An antibody Fv against a Nocardia ABM domain protein

The surface we are looking at is a mostly helical face of an ABM domain-containing protein from Nocardia. It mixes small alanines and larger hydrophobic side chains with acidic and basic ones, and our binder, an antibody Fv, covers it with both chains.

The target: MSTLTLNVRFAAKPGREAELREVLQEMIEPTLAEHGCLGYELYLHPTDPSRVVLLEEWVDADALAAHFETPHLKQCAAALDDILVEPFQLRRFTEI

The starting Fv: VH: QVQLQESGPGLVKPSQTLSLTCTVSGYSDPSLFAVNWIRQHPGKGLEWIGYIISERNTNYNPSLKSRVTISRDTSKNQFSLKLSSVTAADTAVYYCARLFIIEEYWGQGTLVTVSS VL: DVVMTQSPLSLPVTLGQPASISCRSSQSLLMSRGYNFLEWFQQRPGQSPRLLIYGASKLKSGVPDRFSGSGSGTDFTLKISRVEAEDVGVYYCYQDLQLPYTFGQGTKLEIK

A model of the two together, with the target as the first chain:
Amino acid sequence: MSTLTLNVRFAAKPGREAELREVLQEMIEPTLAEHGCLGYELYLHPTDPSRVVLLEEWVDADALAAHFETPHLKQCAAALDDILVEPFQLRRFTEI
Amino acid sequence: QVQLQESGPGLVKPSQTLSLTCTVSGYSDPSLFAVNWIRQHPGKGLEWIGYIISERNTNYNPSLKSRVTISRDTSKNQFSLKLSSVTAADTAVYYCARLFIIEEYWGQGTLVTVSS
Amino acid sequence: DVVMTQSPLSLPVTLGQPASISCRSSQSLLMSRGYNFLEWFQQRPGQSPRLLIYGASKLKSGVPDRFSGSGSGTDFTLKISRVEAEDVGVYYCYQDLQLPYTFGQGTKLEIK
């Protein structure tokens, strides 16, 4: 089994930038408590407040799949449907 | 264009094992794809049977837990439902479904009749 | 188990008139950000169920805006402002907060 690294990009609608950051910040503590979460870090664009990136690390695909069934992720996904200008972009990387 | 398709025998004898397959197509990363099994008795409502997230992560309705097994073969994008020791009470339309907030897909359903 | 109780179970409606369906859960479906883990599904005769409303009140893309959902916590309502012939079918509320996930009994909507 190999670890998974995710880069997830988010773009807020005009006027929803602070809300996007708040919603994603609230994900950090409960996600780090999940079995198999190795890292979950939020990064802000230095000059464009609408753009936010999550860098995630998971022990394997099973841990990531379980993350998608948690109530905290489901609640976040529903909130993002109203906040994002477009669907978030998730890129998965595996070790060579 | 995600599609789910149930398949399996439409007639099962009492005391035997009901066995169904759900084939998923059109999804780019099926490894993140949790699948639910749901059934509907004739003229009655829907009953959640269980789901599978991964080979090691399943959850079953306690009413069926002693008789049900859900498994997956990610190499074939296939999920299976096995329900042992069936009786006439297990006659129903069986659905597989992806149910994740707005991302919602159902198979067409397959009728399984339990009869001697 | 979270018990989902729908009322009425049978709902005959005149075309063009409003319809209202109630769903009550035995436990709160509300989470910290005000999200309710309550969905409404429609099942037309001979078809698979389809999602109408998620989060108690959010209309799924492609669903006519004559459908609306309201409520929070344990009491929820689905409304159709003007019933059309294509609305005939069975309506289910569904919760996916606590395992096992559960449906209401269904409400059969018919044109009288």

Numbering runs sequentially along each chain, not by an antibody scheme. All structures, and all verdicts on whether binding rises, falls or holds, come from computation rather than measurement. Each round is compared with the best design so far, the baseline.

We begin with heavy-chain I102->N and light-chain D96->R. I102 grazes target D81, while D96 makes a salt bridge and a backbone hydrogen bond with K74. This variant is predicted to bind less tightly than the baseline. N102 still grazes D81. R96 keeps the hydrogen bond and pairs with E69, but puts positive charge beside K74, a plausible cost.

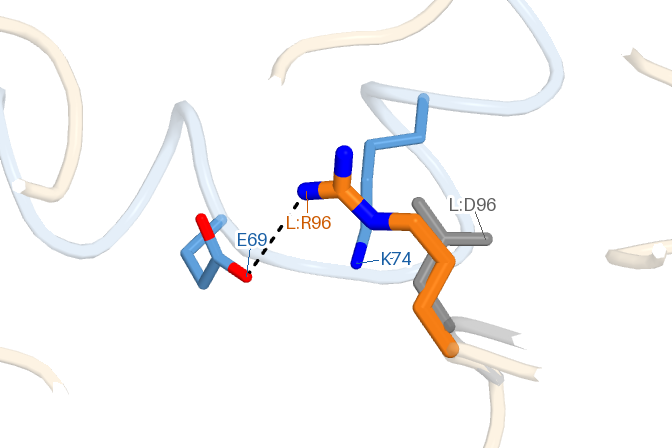
Light-chain D96->R near E69 and K74, with the old side chain gray, the new one orange and target residues blue. Only one of the repeated predictions is pictured each time, with dashes for its possible hydrogen bonds; the text goes by what most predictions agree on, which may be fewer bonds.

Next come heavy-chain L32->Q and F100->L, with light-chain R33->K and Y54->V. L32 rests on target L64, A65 and R92, and F100 on F68, L73 and K74. R33 pairs with E26, and Y54 hydrogen-bonds to D81. Predicted affinity falls sharply. No reliable bound structure emerges, so we can only suspect that hydrophobic and polar contacts suffer together.

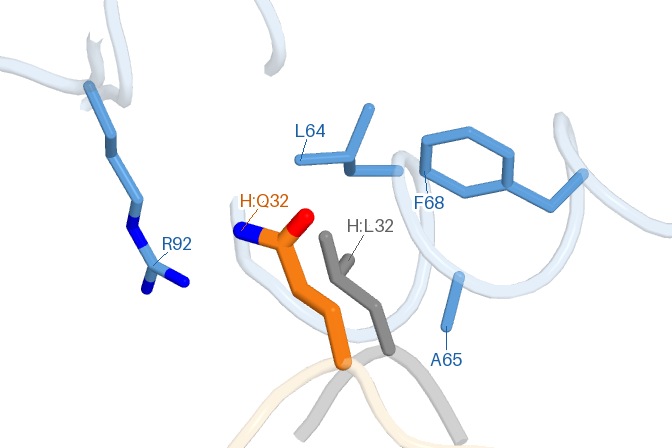
Heavy-chain L32->Q with target L64, A65, F68 and R92.

Now take heavy-chain I101->L and I102->T. I101 lies against target K74 and A78, and I102 skims D81. The pair is expected to bind more tightly, and becomes the baseline. L101 covers A77 and A78, T102 has no lasting contact, and light-chain D96 and Y101 lose their bonds to K74. Leucine's shape may fit the alanines well enough to compensate.

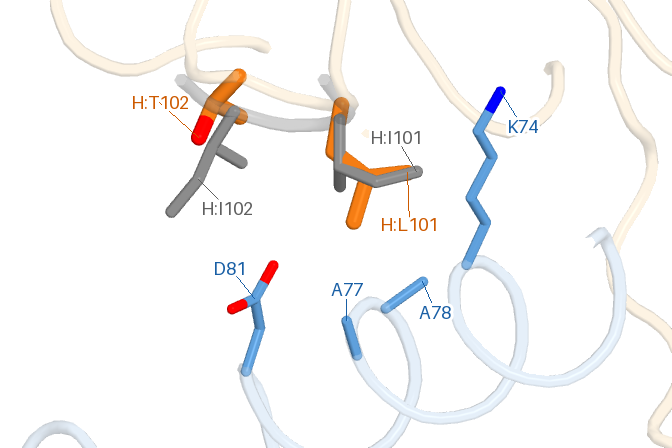
Heavy-chain I101->L and I102->T with target K74, A77, A78 and D81.

Round four combines heavy-chain L32->P with light-chain G34->D and Y35->L. L32 touches target L64 and A65, G34 brushes Q75, and Y35 covers Q75 and A78. This variant is predicted to bind far less tightly. Its placement is uncertain, but losing a flexible glycine and an aromatic ring could unsettle the light-chain loop.

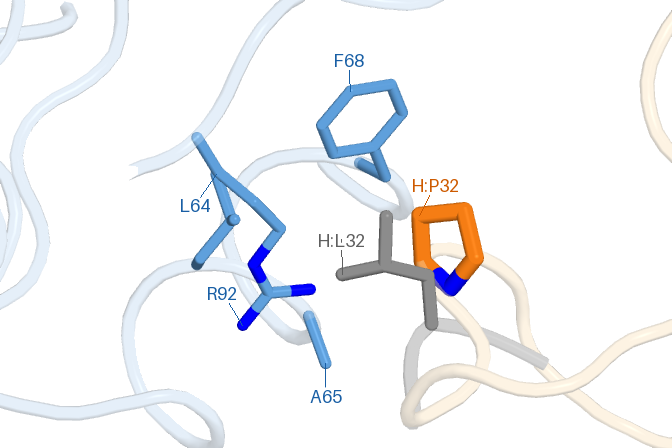
Heavy-chain L32->P with target L64, A65, F68 and R92.

On the light chain we try S32->N, Y35->N, F37->M and L97->I. S32 hydrogen-bonds to target Q75, Y35 covers Q75 and A78, F37 meets P71 and K74, and L97 meets P71. Modelled affinity drops. M37 shifts toward A78 and I97 adds K74, but N35 hardly reaches the helix. Giving up the rings probably thins the packing.

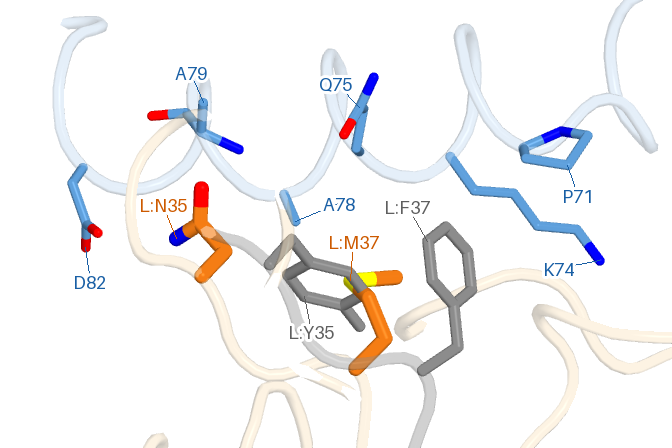
Light-chain F37->M and Y35->N with target P71, K74, Q75, A78, A79 and D82.

Consider heavy-chain I53->K and L101->E. I53 sits on target A65, A66 and E69, and L101 on A77 and A78. Binding is expected to be much weaker, with no dependable model of the complex. Both swaps bring charge to alanine patches, which likely cannot repay the cost of shedding water.

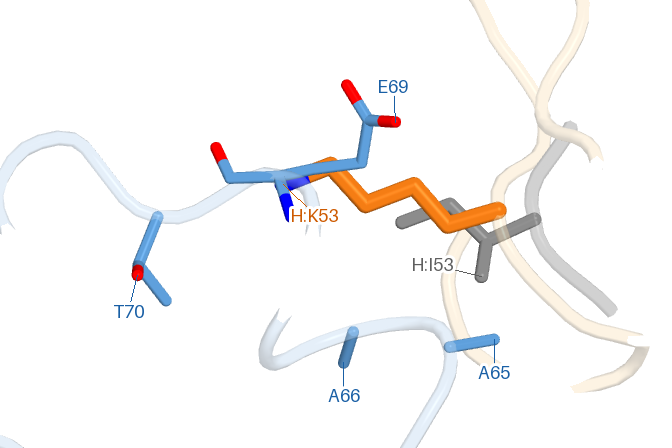
Heavy-chain I53->K with target A65, A66, E69 and T70.

Then we have heavy-chain S54->E and light-chain M31->Q. S54 contacts target D62, and M31 spans P71, H72 and Q75. The variant is predicted to bind less tightly. E54 moves to A61, perhaps avoiding the like charge of D62, while polar Q31 only skims Q75 and gives up methionine's packing.

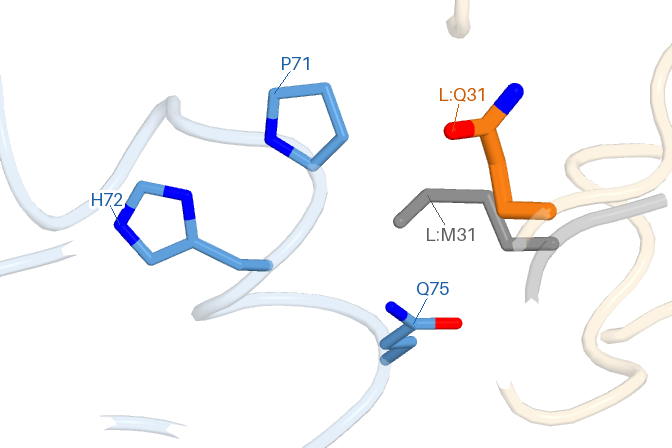
Light-chain M31->Q with target P71, H72 and Q75.

Round eight makes heavy-chain F100->I and L101->Y, with light-chain Y35->H and K58->L. F100 meets target F68, L73 and K74, L101 and Y35 flank A78, and K58 pairs with D82. Computed affinity falls steeply. There is no trustworthy structure to inspect, though a reshaped hydrophobic center and the loss of lysine's charge could both contribute.

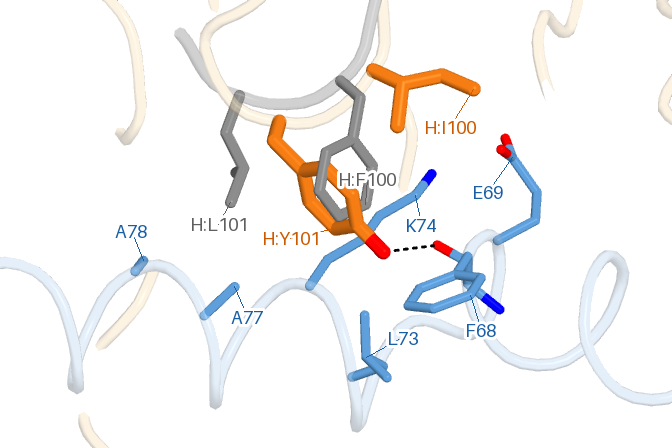
Heavy-chain L101->Y and F100->I with target F68, E69, L73, K74, A77 and A78.

We turn to light-chain S32->E, Y54->Q and L97->I. S32 and Y54 hydrogen-bond to target Q75 and D81 respectively, and L97 touches P71. This set is expected to bind far less tightly. The model finds no convincing placement; disturbing those hydrogen bonds is one possible cause.

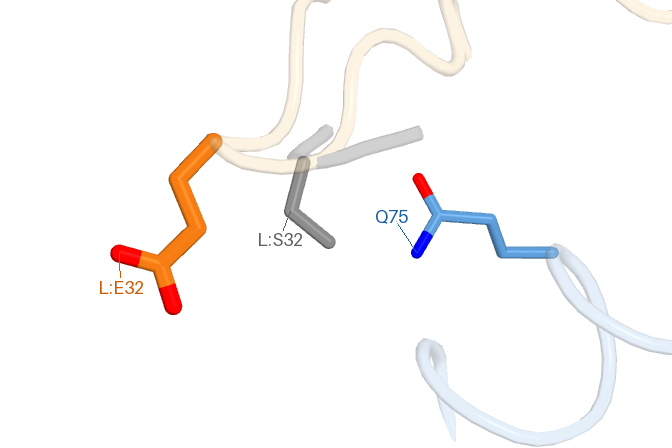
Light-chain S32->E with target Q75.

Next are heavy-chain S54->G and light-chain M31->F and Y35->F. S54 touches target D62, M31 covers P71, H72 and Q75, and Y35 covers Q75 and A78. This variant is predicted to bind more tightly, and we carry it forward. G54 makes little contact, but neighboring E55 gains a backbone hydrogen bond to D62. Both phenylalanines keep their predecessors' partners, F35 adds a backbone hydrogen bond to Q75, and light-chain D96 pairs with K74 again. Broad rings plausibly suit this stretch of helix.

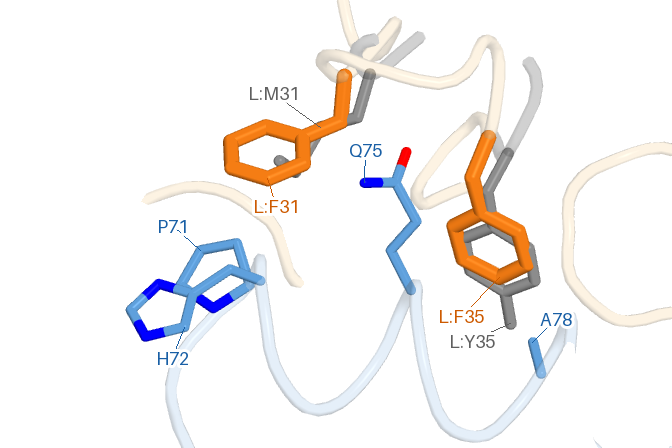
Light-chain M31->F and Y35->F with target P71, H72, Q75 and A78.

Now come heavy-chain L32->D and light-chain F31->N. L32 leans on target L64, and F31 on P71, H72 and Q75. Predicted affinity plunges. D32 touches F68 and forms a salt bridge with R92, and N31 hydrogen-bonds to Q75. Those bonds apparently cannot replace the hydrophobic packing, and heavy-chain F100 also leaves F68.

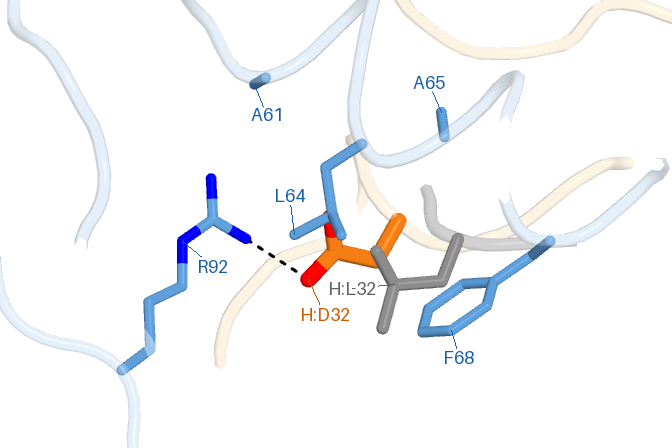
Heavy-chain L32->D with target A61, L64, A65, F68 and R92.

Round twelve is light-chain S32->H and L97->I. S32 hydrogen-bonds to target Q75, and L97 rests on P71. The pair is expected to bind less tightly. H32 makes a backbone hydrogen bond to Q75, but neighboring R33 loses its own, and I97 only brushes P71. The fit seems to loosen.

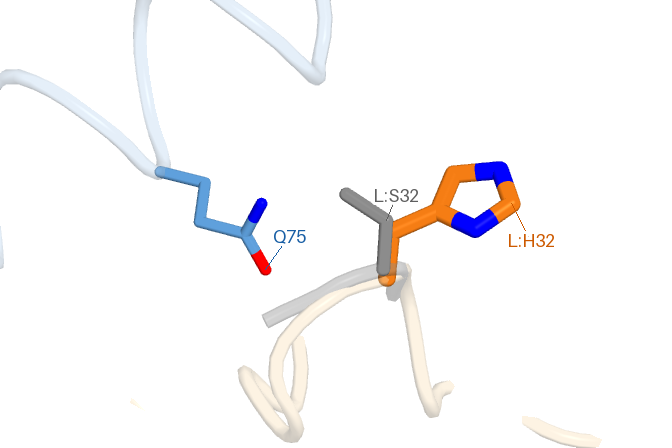
Light-chain S32->H with target Q75.

We then try heavy-chain D29->L, F33->L and I53->L, with light-chain F31->M. D29 pairs with target R92, F33 touches F68, I53 meets A65 and E69, and F31 spans P71, H72 and Q75. The variant is predicted to bind about as well as the baseline, which stays. L29 loses contact, but L33 keeps F68, L53 meets A66 and E69, and M31 keeps P71 and Q75. The salt bridge looks dispensable here, perhaps because the packing largely survives.

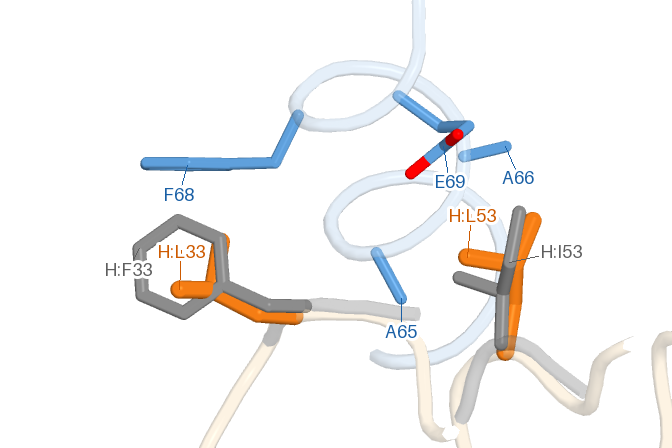
Heavy-chain I53->L and F33->L with target A65, A66, F68 and E69.

Take heavy-chain G54->M, E55->Y and F100->M, with light-chain Y101->N. G54 grazes target D62 and A65, E55 bonds to D62, F100 covers F68, L73 and K74, and Y101 bonds to E69. Modelled affinity drops a long way. M54 gains packing, but Y55 and N101 lose the hydrogen bonds, and M100 retains only K74. Losing the ring against F68 may be part of the cost.

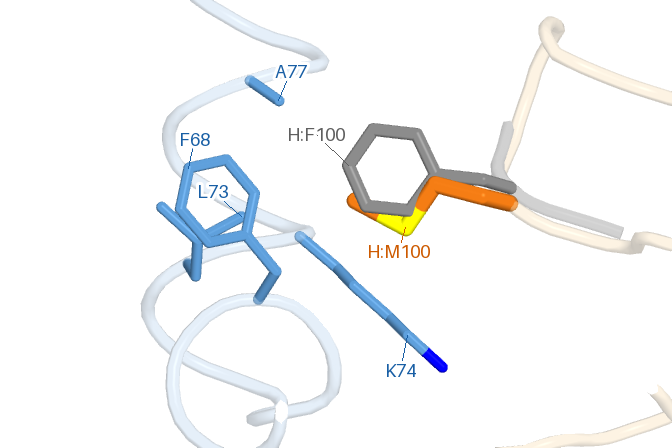
Heavy-chain F100->M with target F68, L73, K74 and A77.

Here are heavy-chain S31->R, L32->P and F100->Y, with light-chain D96->N. S31 skims target A65, L32 touches L64, F100 covers F68, L73 and K74, and D96 pairs with K74. This set is expected to bind about as tightly, so the baseline stands. R31, P32 and Y100 all reach F68, and Y100 hydrogen-bonds to its backbone, possibly offsetting the lost salt bridge. Proline at 32 is therefore tolerable in this setting.

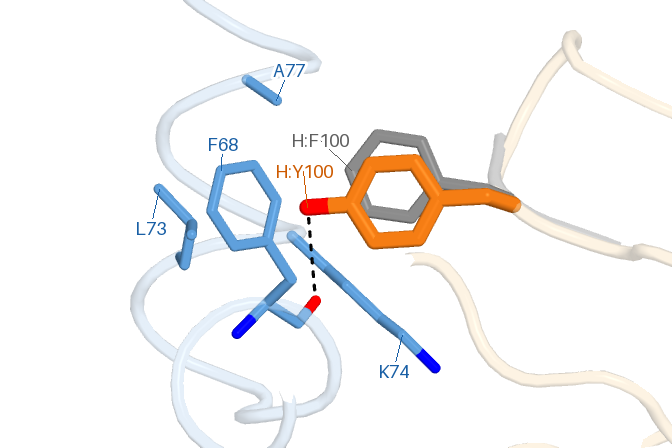
Heavy-chain F100->Y with target F68, L73, K74 and A77.

Round sixteen brings heavy-chain G54->S, L99->S and F100->Y, with light-chain F35->Y. G54 grazes target D62 and A65, L99 has no stable contact, F100 covers F68, L73 and K74, and F35 holds Q75 and A78. The variant is predicted to bind more tightly, and becomes the baseline. The serines only brush D62 and E69, Y35 keeps the same partners, and Y100 packs against F68. Heavy-chain L101 now reaches F68 and F88, so the gain may come from the loop settling into that aromatic patch.

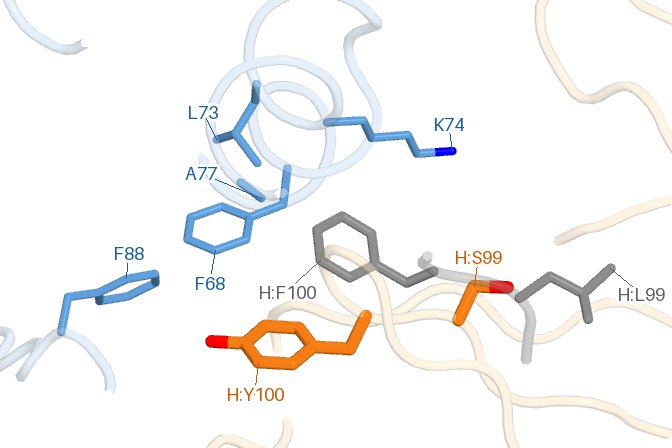
Heavy-chain F100->Y and L99->S with target F68, L73, K74, A77 and F88.

Now consider heavy-chain L101->I and light-chain Y35->N. L101 contacts target F68, A77 and F88, while Y35 holds Q75 and A78. Predicted affinity falls sharply, and the bound arrangement is unresolved. Each replacement has appeared in a docked complex before, so the damage may depend on combining them in this background.

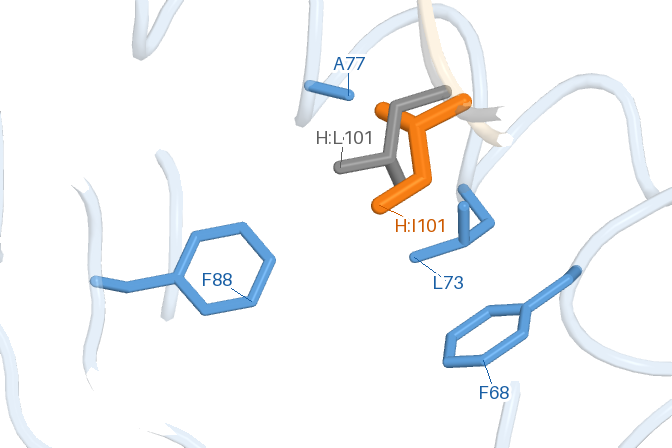
Heavy-chain L101->I with target F68, L73, A77 and F88.

Our best design is the one from round sixteen: VH: QVQLQESGPGLVKPSQTLSLTCTVSGYSDPSLFAVNWIRQHPGKGLEWIGYIISERNTNYNPSLKSRVTISRDTSKNQFSLKLSSVTAADTAVYYCARSYLTEEYWGQGTLVTVSS VL: DVVMTQSPLSLPVTLGQPASISCRSSQSLLFSRGYNFLEWFQQRPGQSPRLLIYGASKLKSGVPDRFSGSGSGTDFTLKISRVEAEDVGVYYCYQDLQLPYTFGQGTKLEIK

It carries heavy-chain L99->S, F100->Y, I101->L and I102->T, plus light-chain M31->F. It is predicted to bind far more tightly than the start, with a confidently modelled interface.

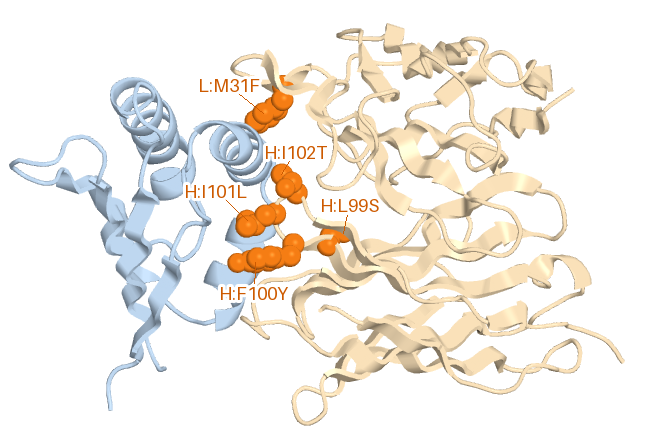
The final complex, with the target pale blue, the binder pale orange and side chains changed from the start as orange spheres.

So what does this target want? No swap is tested alone, but the predictions favor a hydrophobic center: an aromatic ring at heavy-chain 100 against target F68, leucine at 101 reaching A77 and F88, and nonpolar side chains at 32 and 53 for the patch from L64 to E69. On the light chain they favor rings at 35 and 37, and phenylalanine or methionine at 31, over the helix from P71 to A78.

Around that center, the favored design keeps polar partners. Light-chain S32 bonds to target Q75, R33 pairs with E26 and K58 with D82, while light-chain Y54 and heavy-chain T102 both bond to D81. The predictions argue against placing positive charge beside K74, burying charge on the alanines, or trading hydrophobic packing for small polar side chains, even when a new hydrogen bond or salt bridge appears.